# Mutants of a minibinder designed against an Aha1-like domain

The starting design was a 92-residue minibinder whose first two helices faced an acidic, largely helical patch on the target, Activator of Hsp90 ATPase homologue 1/2-like C-terminal domain-containing protein. All structures and binding effects described here were predicted by computation, and none was measured experimentally.

Target sequence: MTTPNGGGPSTQVTVGIDAPQEEVYRAFLDPDAVATWLPPEGMDGHVHSFDPRESGEFRISFTYRDPRNDSPGGEGGKTADDTDTHRGRFVALVPHEKIVETIEFETTDQRFAGEMRVTVSLEETDEGTAVTYRCENIPEGIRPEDNEAGNRSSLRNLAELVE

Starting design: SLSEPEIREAIRNSVKRFFNVEREFEALMAQKRAEGGATPELEKEIRRMVRRLFRIAAYLFRLAGDDPEALAIAREYLRRAEAALRRYLREQ

In silico complex, binder last:
């Protein structure tokens, strides 16, 4: 049995977004946008650092949403102080077309150790932009199907922000 | 980080998107009233519009930082998103 990349765990998700390619690209490199669309449902993003240039670094945390900062009748409050923090670096930036980055989790749990490689590819379509989000070297503590579902969910949030 | 002109452009674009989403929300709510209720699909679409309004408002707050004028804009659109949610909940 052969994986697409021949090595460790990887995923790939493609989502069509009804927005111009340049606007979609910008939303990947805008820290305020990233903090808004990247976090999983029920979590808020906080960008500690974000240098959107080749070799630039970033550090982002996700925390459970505090209902006192939310006005809607959505989820109930969380008292957890759990924070998921990841850091990374931009490896390549091809304007409007491609973003390559590496990501690692800030954790002492070896199941989540290691450096993921993320490749974002953008292609113009008749209906907007096709975004392909590929993750490689997914940590052993993360099931590939959960990673894929999370990536699809984040891209859906992105679509909702930029459409 | 975005420059001042880039932030102003992002705010302008976000306000424009908010207006379009708000119109779609109003159209879907009108459809629900005209049909005497909503299919699960229509309900899902209405909730999606409300989520989008709040996401745009959240982005406006992030863009605003500590700028009082930009914060006033963000607060206005948050109030509008809250109003949309309240109308949706009242008409359940």

Binder helix 2 supplied most of the interface. Its Arg48, Arg51, Arg52 and Arg55 gathered around target Glu160, near the target's C-terminus, while its Tyr59 and Arg62 met the target segment from Asp30 to Thr36. From helix 1, binder Arg17 reached target Glu23 and Val162, and binder Leu2, in a loop, rested against target Asp30. Each mutant was made from, and compared with, the best binder up to that point, termed the working design.

## Arg17→Glu

Judged against the starting design, Arg17→Glu greatly diminished predicted binding and was not kept. The helix 1 arginine had formed a salt bridge with target Glu23 and a hydrogen bond to the backbone of Val162. The mutant could not be placed reliably on the target. Glutamate cannot donate that hydrogen bond and would probably be repelled by Glu23.

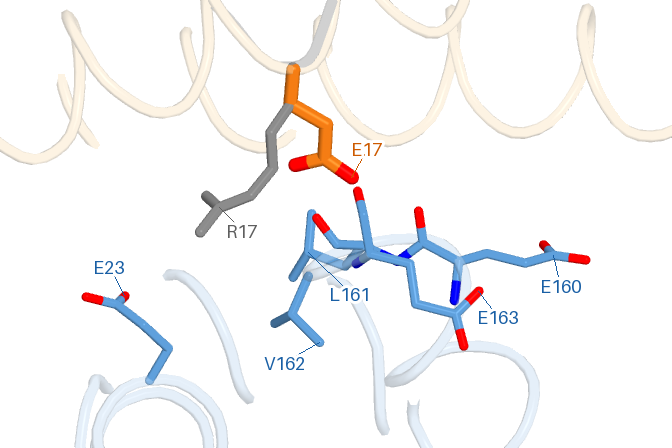
Arg17→Glu overlaid on the earlier pose, with the old side chain gray, the new one orange, and target residues, including Glu23 and Val162, blue. Throughout, dashed lines are the polar contacts of just the one model drawn; some don't hold up in repeat predictions, and the text doesn't count them.

## Leu63→Pro

In the model, Leu63→Pro appeared to leave the binder far worse at binding, and leucine was retained. Leu63 had only grazed target Asp32, yet no dependable complex emerged with proline. Because proline lacks the amide hydrogen that a helix relies on, it may have distorted helix 2 beside binder Tyr59 and Arg62.

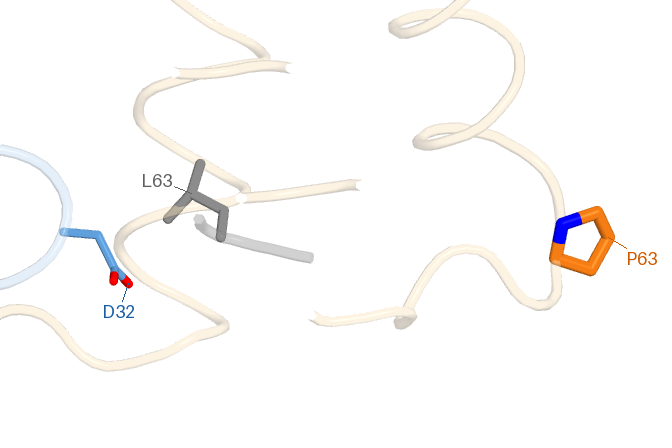
Leu63→Pro overlaid on the earlier pose, with target Asp32.

## Arg55→Lys

Carrying Arg55→Lys, the binder was improved in predicted binding and became the working design. The helix 2 arginine had lain against target Thr36, Asn157 and Leu161, with a hydrogen bond to Asn157 and a salt bridge to Glu160. Lysine preserved both polar interactions and the Leu161 contact, but left Thr36 and settled against Glu160. The smaller cation may have fitted this spot more comfortably.

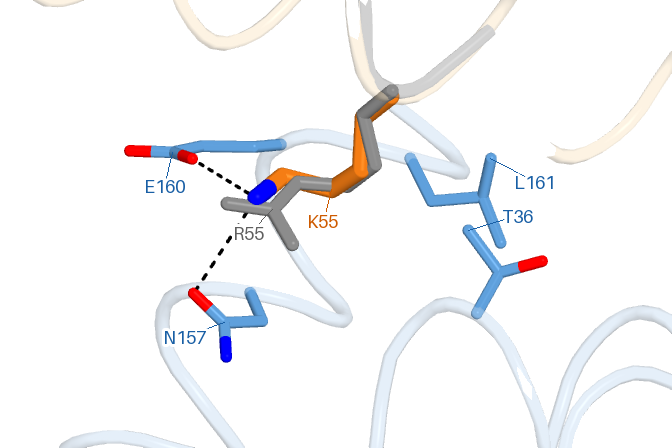
Arg55→Lys with target Thr36, Asn157, Glu160 and Leu161.

## Tyr59→Lys

Per the model, Tyr59→Lys severely impaired recognition of the target, and it was discarded. From helix 2, the tyrosine had hydrogen-bonded to target Asp30 and nestled against Asp32, Ala33 and Leu161. The mutant had no well-defined binding mode. Positive charge apparently could not replace a broad ring spanning two target segments, even with acidic residues nearby.

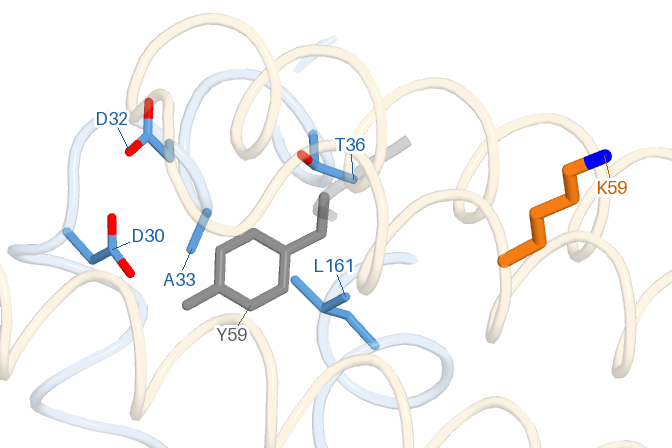
Tyr59→Lys overlaid on the earlier pose, with target Asp30, Asp32, Ala33 and Leu161.

## Ala10→Lys

Relative to the working design, Ala10→Lys conferred improved predicted binding and was carried forward with Lys55. The helix 1 alanine had made no persistent contact, whereas lysine reached target Asp30 to form a salt bridge. Binder Leu63 also came to rest against target Asp32. The added charge pair was the likeliest source of the gain.

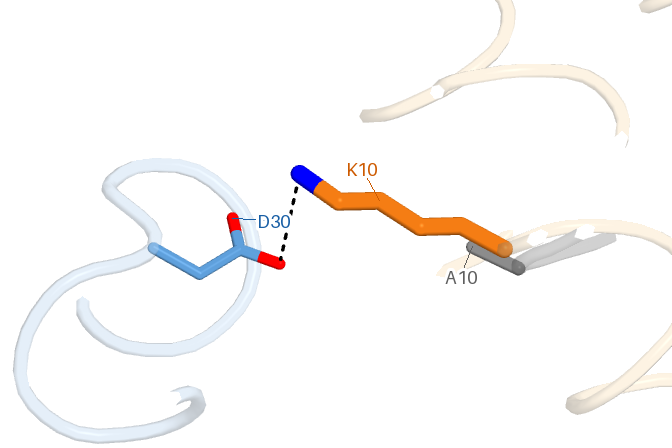
Ala10→Lys with target Asp30.

## Arg47→Ala

Arg47→Ala appeared in the model to make the binder better at binding, and it joined Lys10 and Lys55 in the working design. Neither residue at this helix 2 position touched the target consistently, so the contacts did not explain the result. Alanine's strong preference for helices may have contributed.

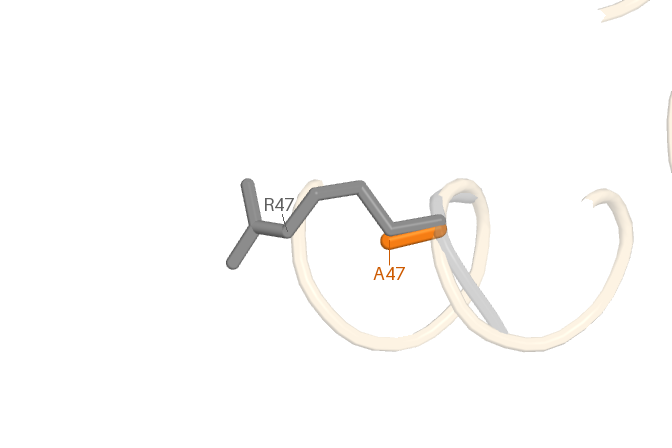
Arg47→Ala, with no target residue near enough to be drawn.

## Arg51→Asn

With Arg51→Asn, the binder was impaired in predicted binding, so arginine stayed. Arg51, on helix 2, had leaned against target Glu160 and formed a salt bridge with it. Asparagine hardly reached that glutamate, and binder Arg48 lost its packing there too. The shorter, neutral side chain seemed a poor substitute in the basic cluster around Glu160.

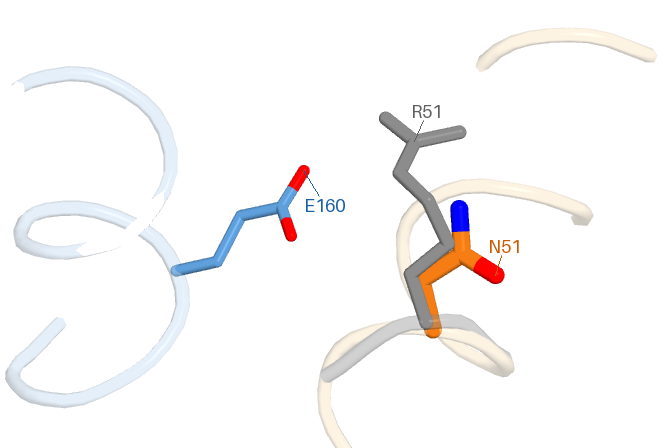
Arg51→Asn with target Glu160.

## Arg48→Pro

According to the model, Arg48→Pro probably impaired recognition, and it was not adopted. In the working design, Arg48 lay against target Glu160 and formed a salt bridge with Glu163. Proline made no lasting contact, and binder Arg52 lost its hydrogen bond to the Glu160 backbone. Both the missing charge and strain in helix 2 could have contributed.

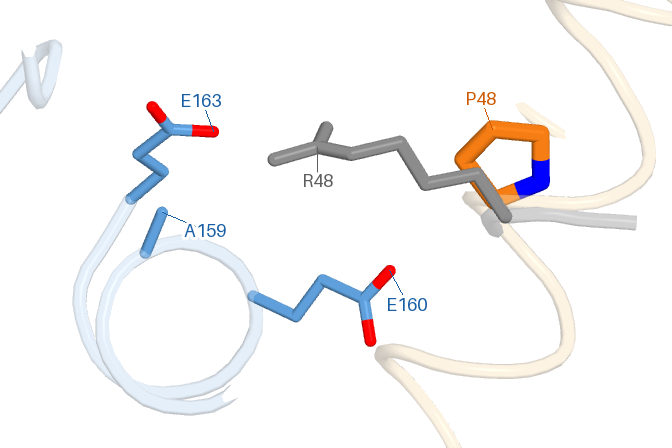
Arg48→Pro with target Ala159, Glu160 and Glu163.

## Arg17→Trp

Compared with the working design, Arg17→Trp gave greatly diminished predicted binding and was dropped. Arg17 had paired with target Glu23 while lying against Val162 and Glu163 and hydrogen-bonding to their backbones. No reliable placement was found with tryptophan. Together with the glutamate mutant, this suggested that the site needed arginine's charge and hydrogen-bond donors, which bulk could not replace.

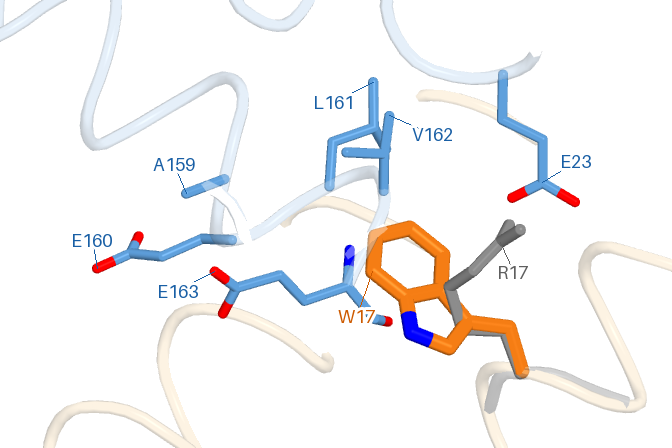
Arg17→Trp overlaid on the earlier pose, with target Glu23, Val162 and Glu163.

## Arg48→Lys

As modelled, Arg48→Lys appeared to leave the binder worse at binding, and arginine was retained. Lysine still rested against target Glu160 but did not reproduce the salt bridge to Glu163. Positive charge alone thus seemed insufficient at this helix 2 position, where arginine's longer reach may have mattered. The same exchange had been favorable at binder position 55.

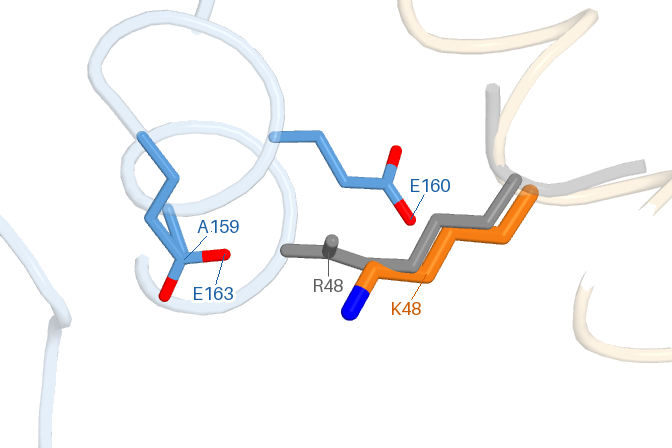
Arg48→Lys with target Ala159, Glu160 and Glu163.

## Ile56→Lys

Bearing Ile56→Lys, the binder was severely impaired in predicted binding, and the mutation was set aside. The helix 2 isoleucine had only brushed target Leu161. The mutant adopted a different pose, in which lysine formed a salt bridge with target Asp18, outside the original site. A charge at this hydrophobic position may have disturbed the binder's own packing or disfavored its approach to Leu161.

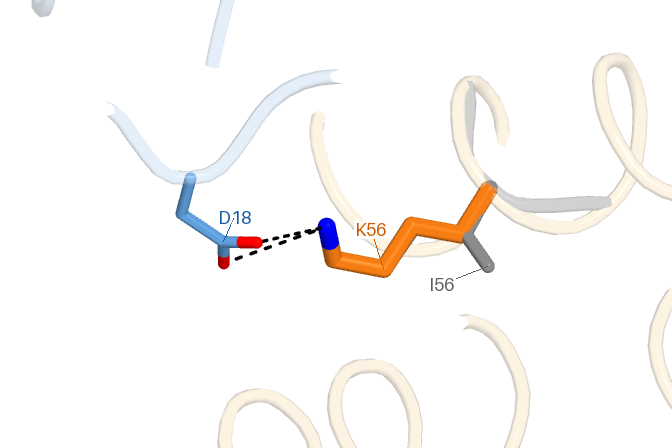
Ile56→Lys with target Asp18, the earlier binder overlaid on the mutant's pose.

## Arg52→Tyr

The model indicated that Arg52→Tyr greatly impaired recognition, and it was not kept. From helix 2, Arg52 had fitted against target Glu160 and Glu163 and hydrogen-bonded to the backbone of each. The mutant's position on the target was uncertain. A rigid, neutral ring was probably unable to engage those backbone oxygens as the guanidinium group had.

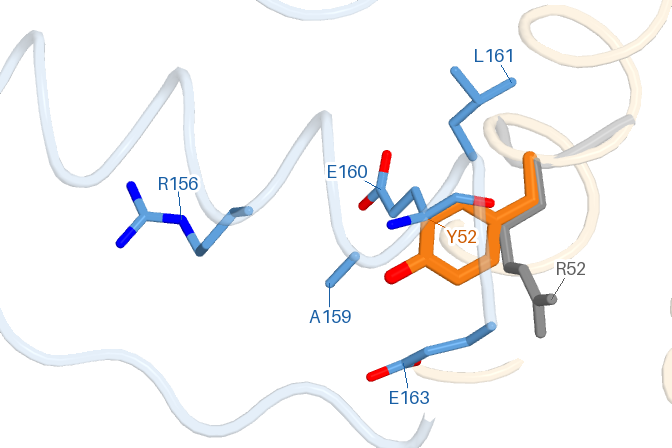
Arg52→Tyr overlaid on the earlier pose, with target Arg156, Glu160 and Glu163.

## Tyr59→Lys in the Lys10/Ala47/Lys55 background

Judged against the working design, Tyr59→Lys again greatly diminished predicted binding and was rejected. Tyrosine had hydrogen-bonded to target Asp30 and sat against Asp30, Asp32, Ala33 and Leu161, while lysine once more gave no trustworthy complex. The mutations acquired since the earlier attempt evidently did not compensate for losing the ring.

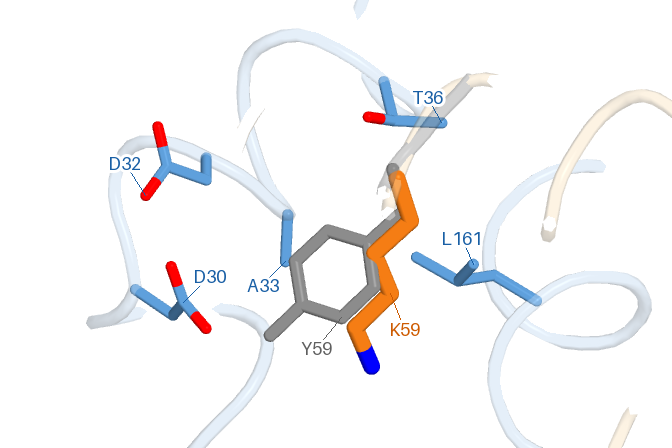
Tyr59→Lys overlaid on the working design's pose, with target Asp30, Asp32, Ala33 and Leu161.

## Lys10→Tyr

In the model, Lys10→Tyr seemed to leave the binder worse at binding, so lysine remained. Tyrosine traded the salt bridge with target Asp30 for a hydrogen bond and packing with target Arg26. Binder Arg62 also lost its hydrogen bond to the target Ala35 backbone, and binder Leu63 its packing against Asp32. The charge pair appeared to be the better anchor for this part of helix 1.

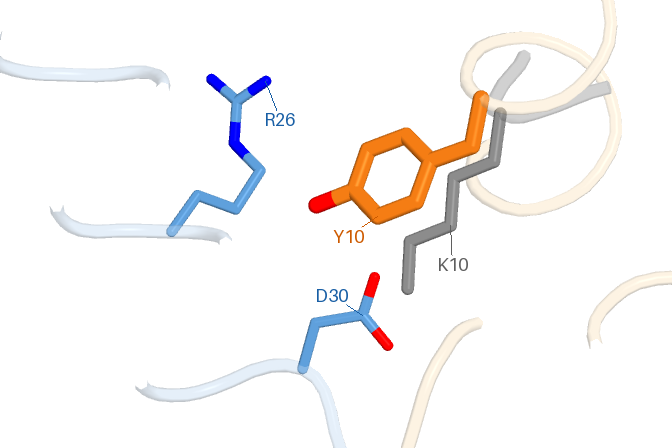
Lys10→Tyr with target Arg26 and Asp30.

## Arg62→Gly

Carrying Arg62→Gly, the binder was essentially unchanged in predicted binding, and the working design kept arginine. On helix 2, Arg62 had contacted target Asp32 and Ala35 and hydrogen-bonded to Thr36 and the backbones of Ala35 and Gly45. Glycine retained only a glancing contact with Asp32. The contacts did not account for this tolerance, although polar interactions can add little when they merely replace bonds to water.

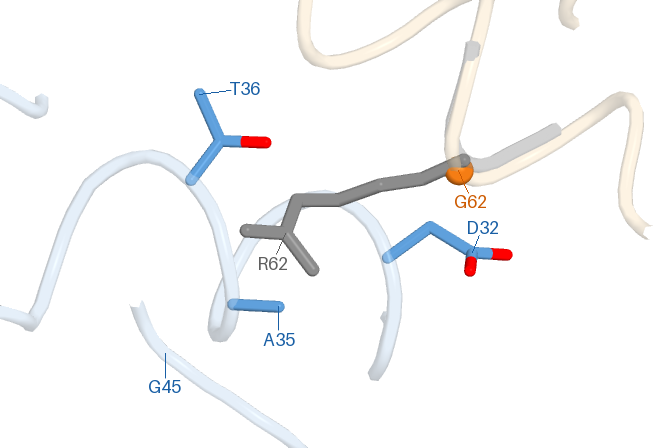
Arg62→Gly with target Asp32, Ala35, Thr36 and Gly45.

## Lys55→Glu

Per the model, Lys55→Glu strongly impaired recognition, and it was discarded. Glutamate still lay against target Asn157 and Glu160, and added packing and a backbone hydrogen bond with Leu161. However, the salt bridge to Glu160 gave way to a close approach of like charges, and binder Arg48 lost its packing against that residue. Repulsion within the basic cluster of helix 2 probably outweighed the new contacts.

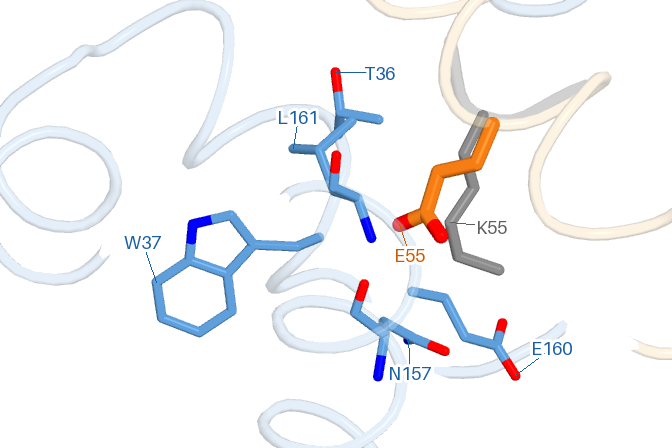
Lys55→Glu with target Asn157, Glu160 and Leu161.

## Leu63→Arg

Relative to the working design, Leu63→Arg conferred far weaker predicted binding and was not adopted. Leucine had rested against target Asp32. Although arginine might have paired with that aspartate, no convincing complex was obtained. As with proline, the cause may have lain within the binder, where a hydrophobic, helix-favoring residue could help hold helix 2 in place.

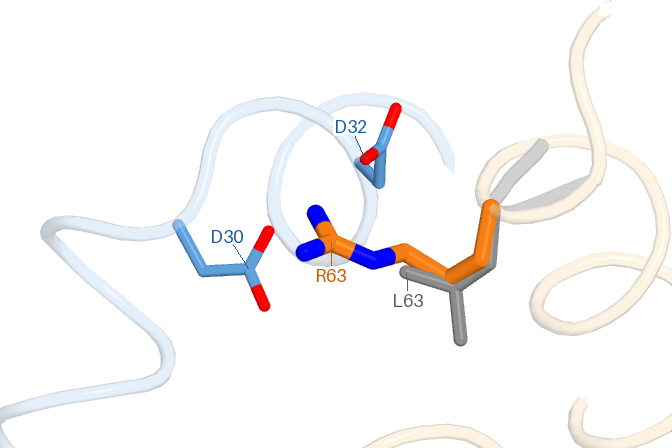
Leu63→Arg overlaid on the earlier pose, with target Asp30 and Asp32.

## Arg52→Ala

As modelled, Arg52→Ala appeared to leave the binder far worse at binding, and arginine was kept. Alanine made no sustained contact, forfeiting the hydrogen bonds to the backbones of target Glu160 and Glu163. Binder Arg17 also lost its bonds to target Glu23 and Val162, and binder Arg48 its packing against Glu160. Taken with the tyrosine mutant, this suggested that Arg52 helped seat both helices around the target's C-terminus.

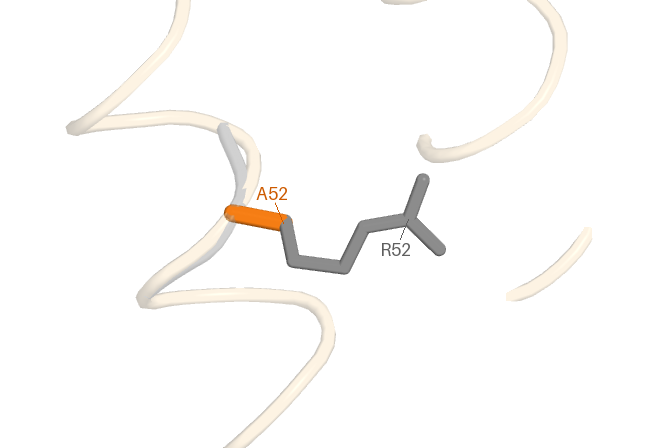
Arg52→Ala, the earlier binder overlaid on the mutant's pose, with no target residue near enough to be drawn.

## Ala10→Lys/Arg47→Ala/Arg55→Lys

The best design overall carried Ala10→Lys/Arg47→Ala/Arg55→Lys. It was predicted to bind far better than the starting design, and its interface was modelled with confidence.

Final design: SLSEPEIREKIRNSVKRFFNVEREFEALMAQKRAEGGATPELEKEIARMVRRLFKIAAYLFRLAGDDPEALAIAREYLRRAEAALRRYLREQ

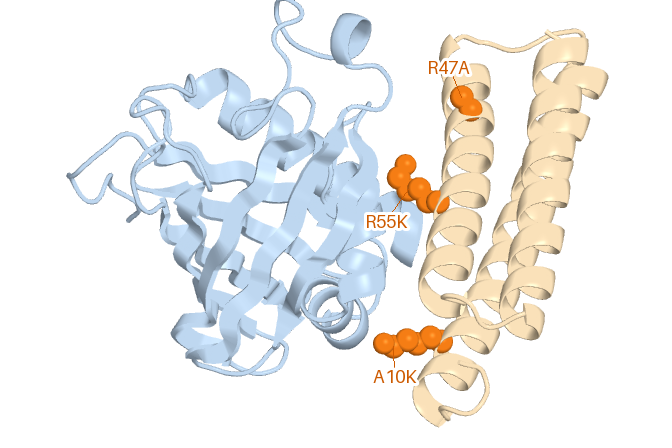
The whole final complex, with the target pale blue, the binder pale orange, and the side chains of binder Lys10, Ala47 and Lys55 as orange spheres.

## What the predictions favored

The predictions favored a basic binder face surrounding the target's acidic C-terminus. Binder Arg17 and Arg52, which hydrogen-bonded to the backbone there, were especially sensitive to replacement. Around target Glu160 and Glu163, arginine was preferred at binder positions 48 and 51 and lysine at 55, so the two cations were not interchangeable. Toward target Asp30, the favored residues were lysine at binder position 10 and tyrosine at 59, whose ring also reached target Ala33 and Leu161.

Binder positions 56 and 63 were best left hydrophobic despite their modest contacts, alanine was preferred to arginine at 47, and Arg62 appeared dispensable. The predictions argued against acidic residues facing target Glu23 or Glu160, proline in helix 2, positive charge at binder positions 56, 59 or 63, and aromatic or short side chains in place of the arginines around the target's C-terminus.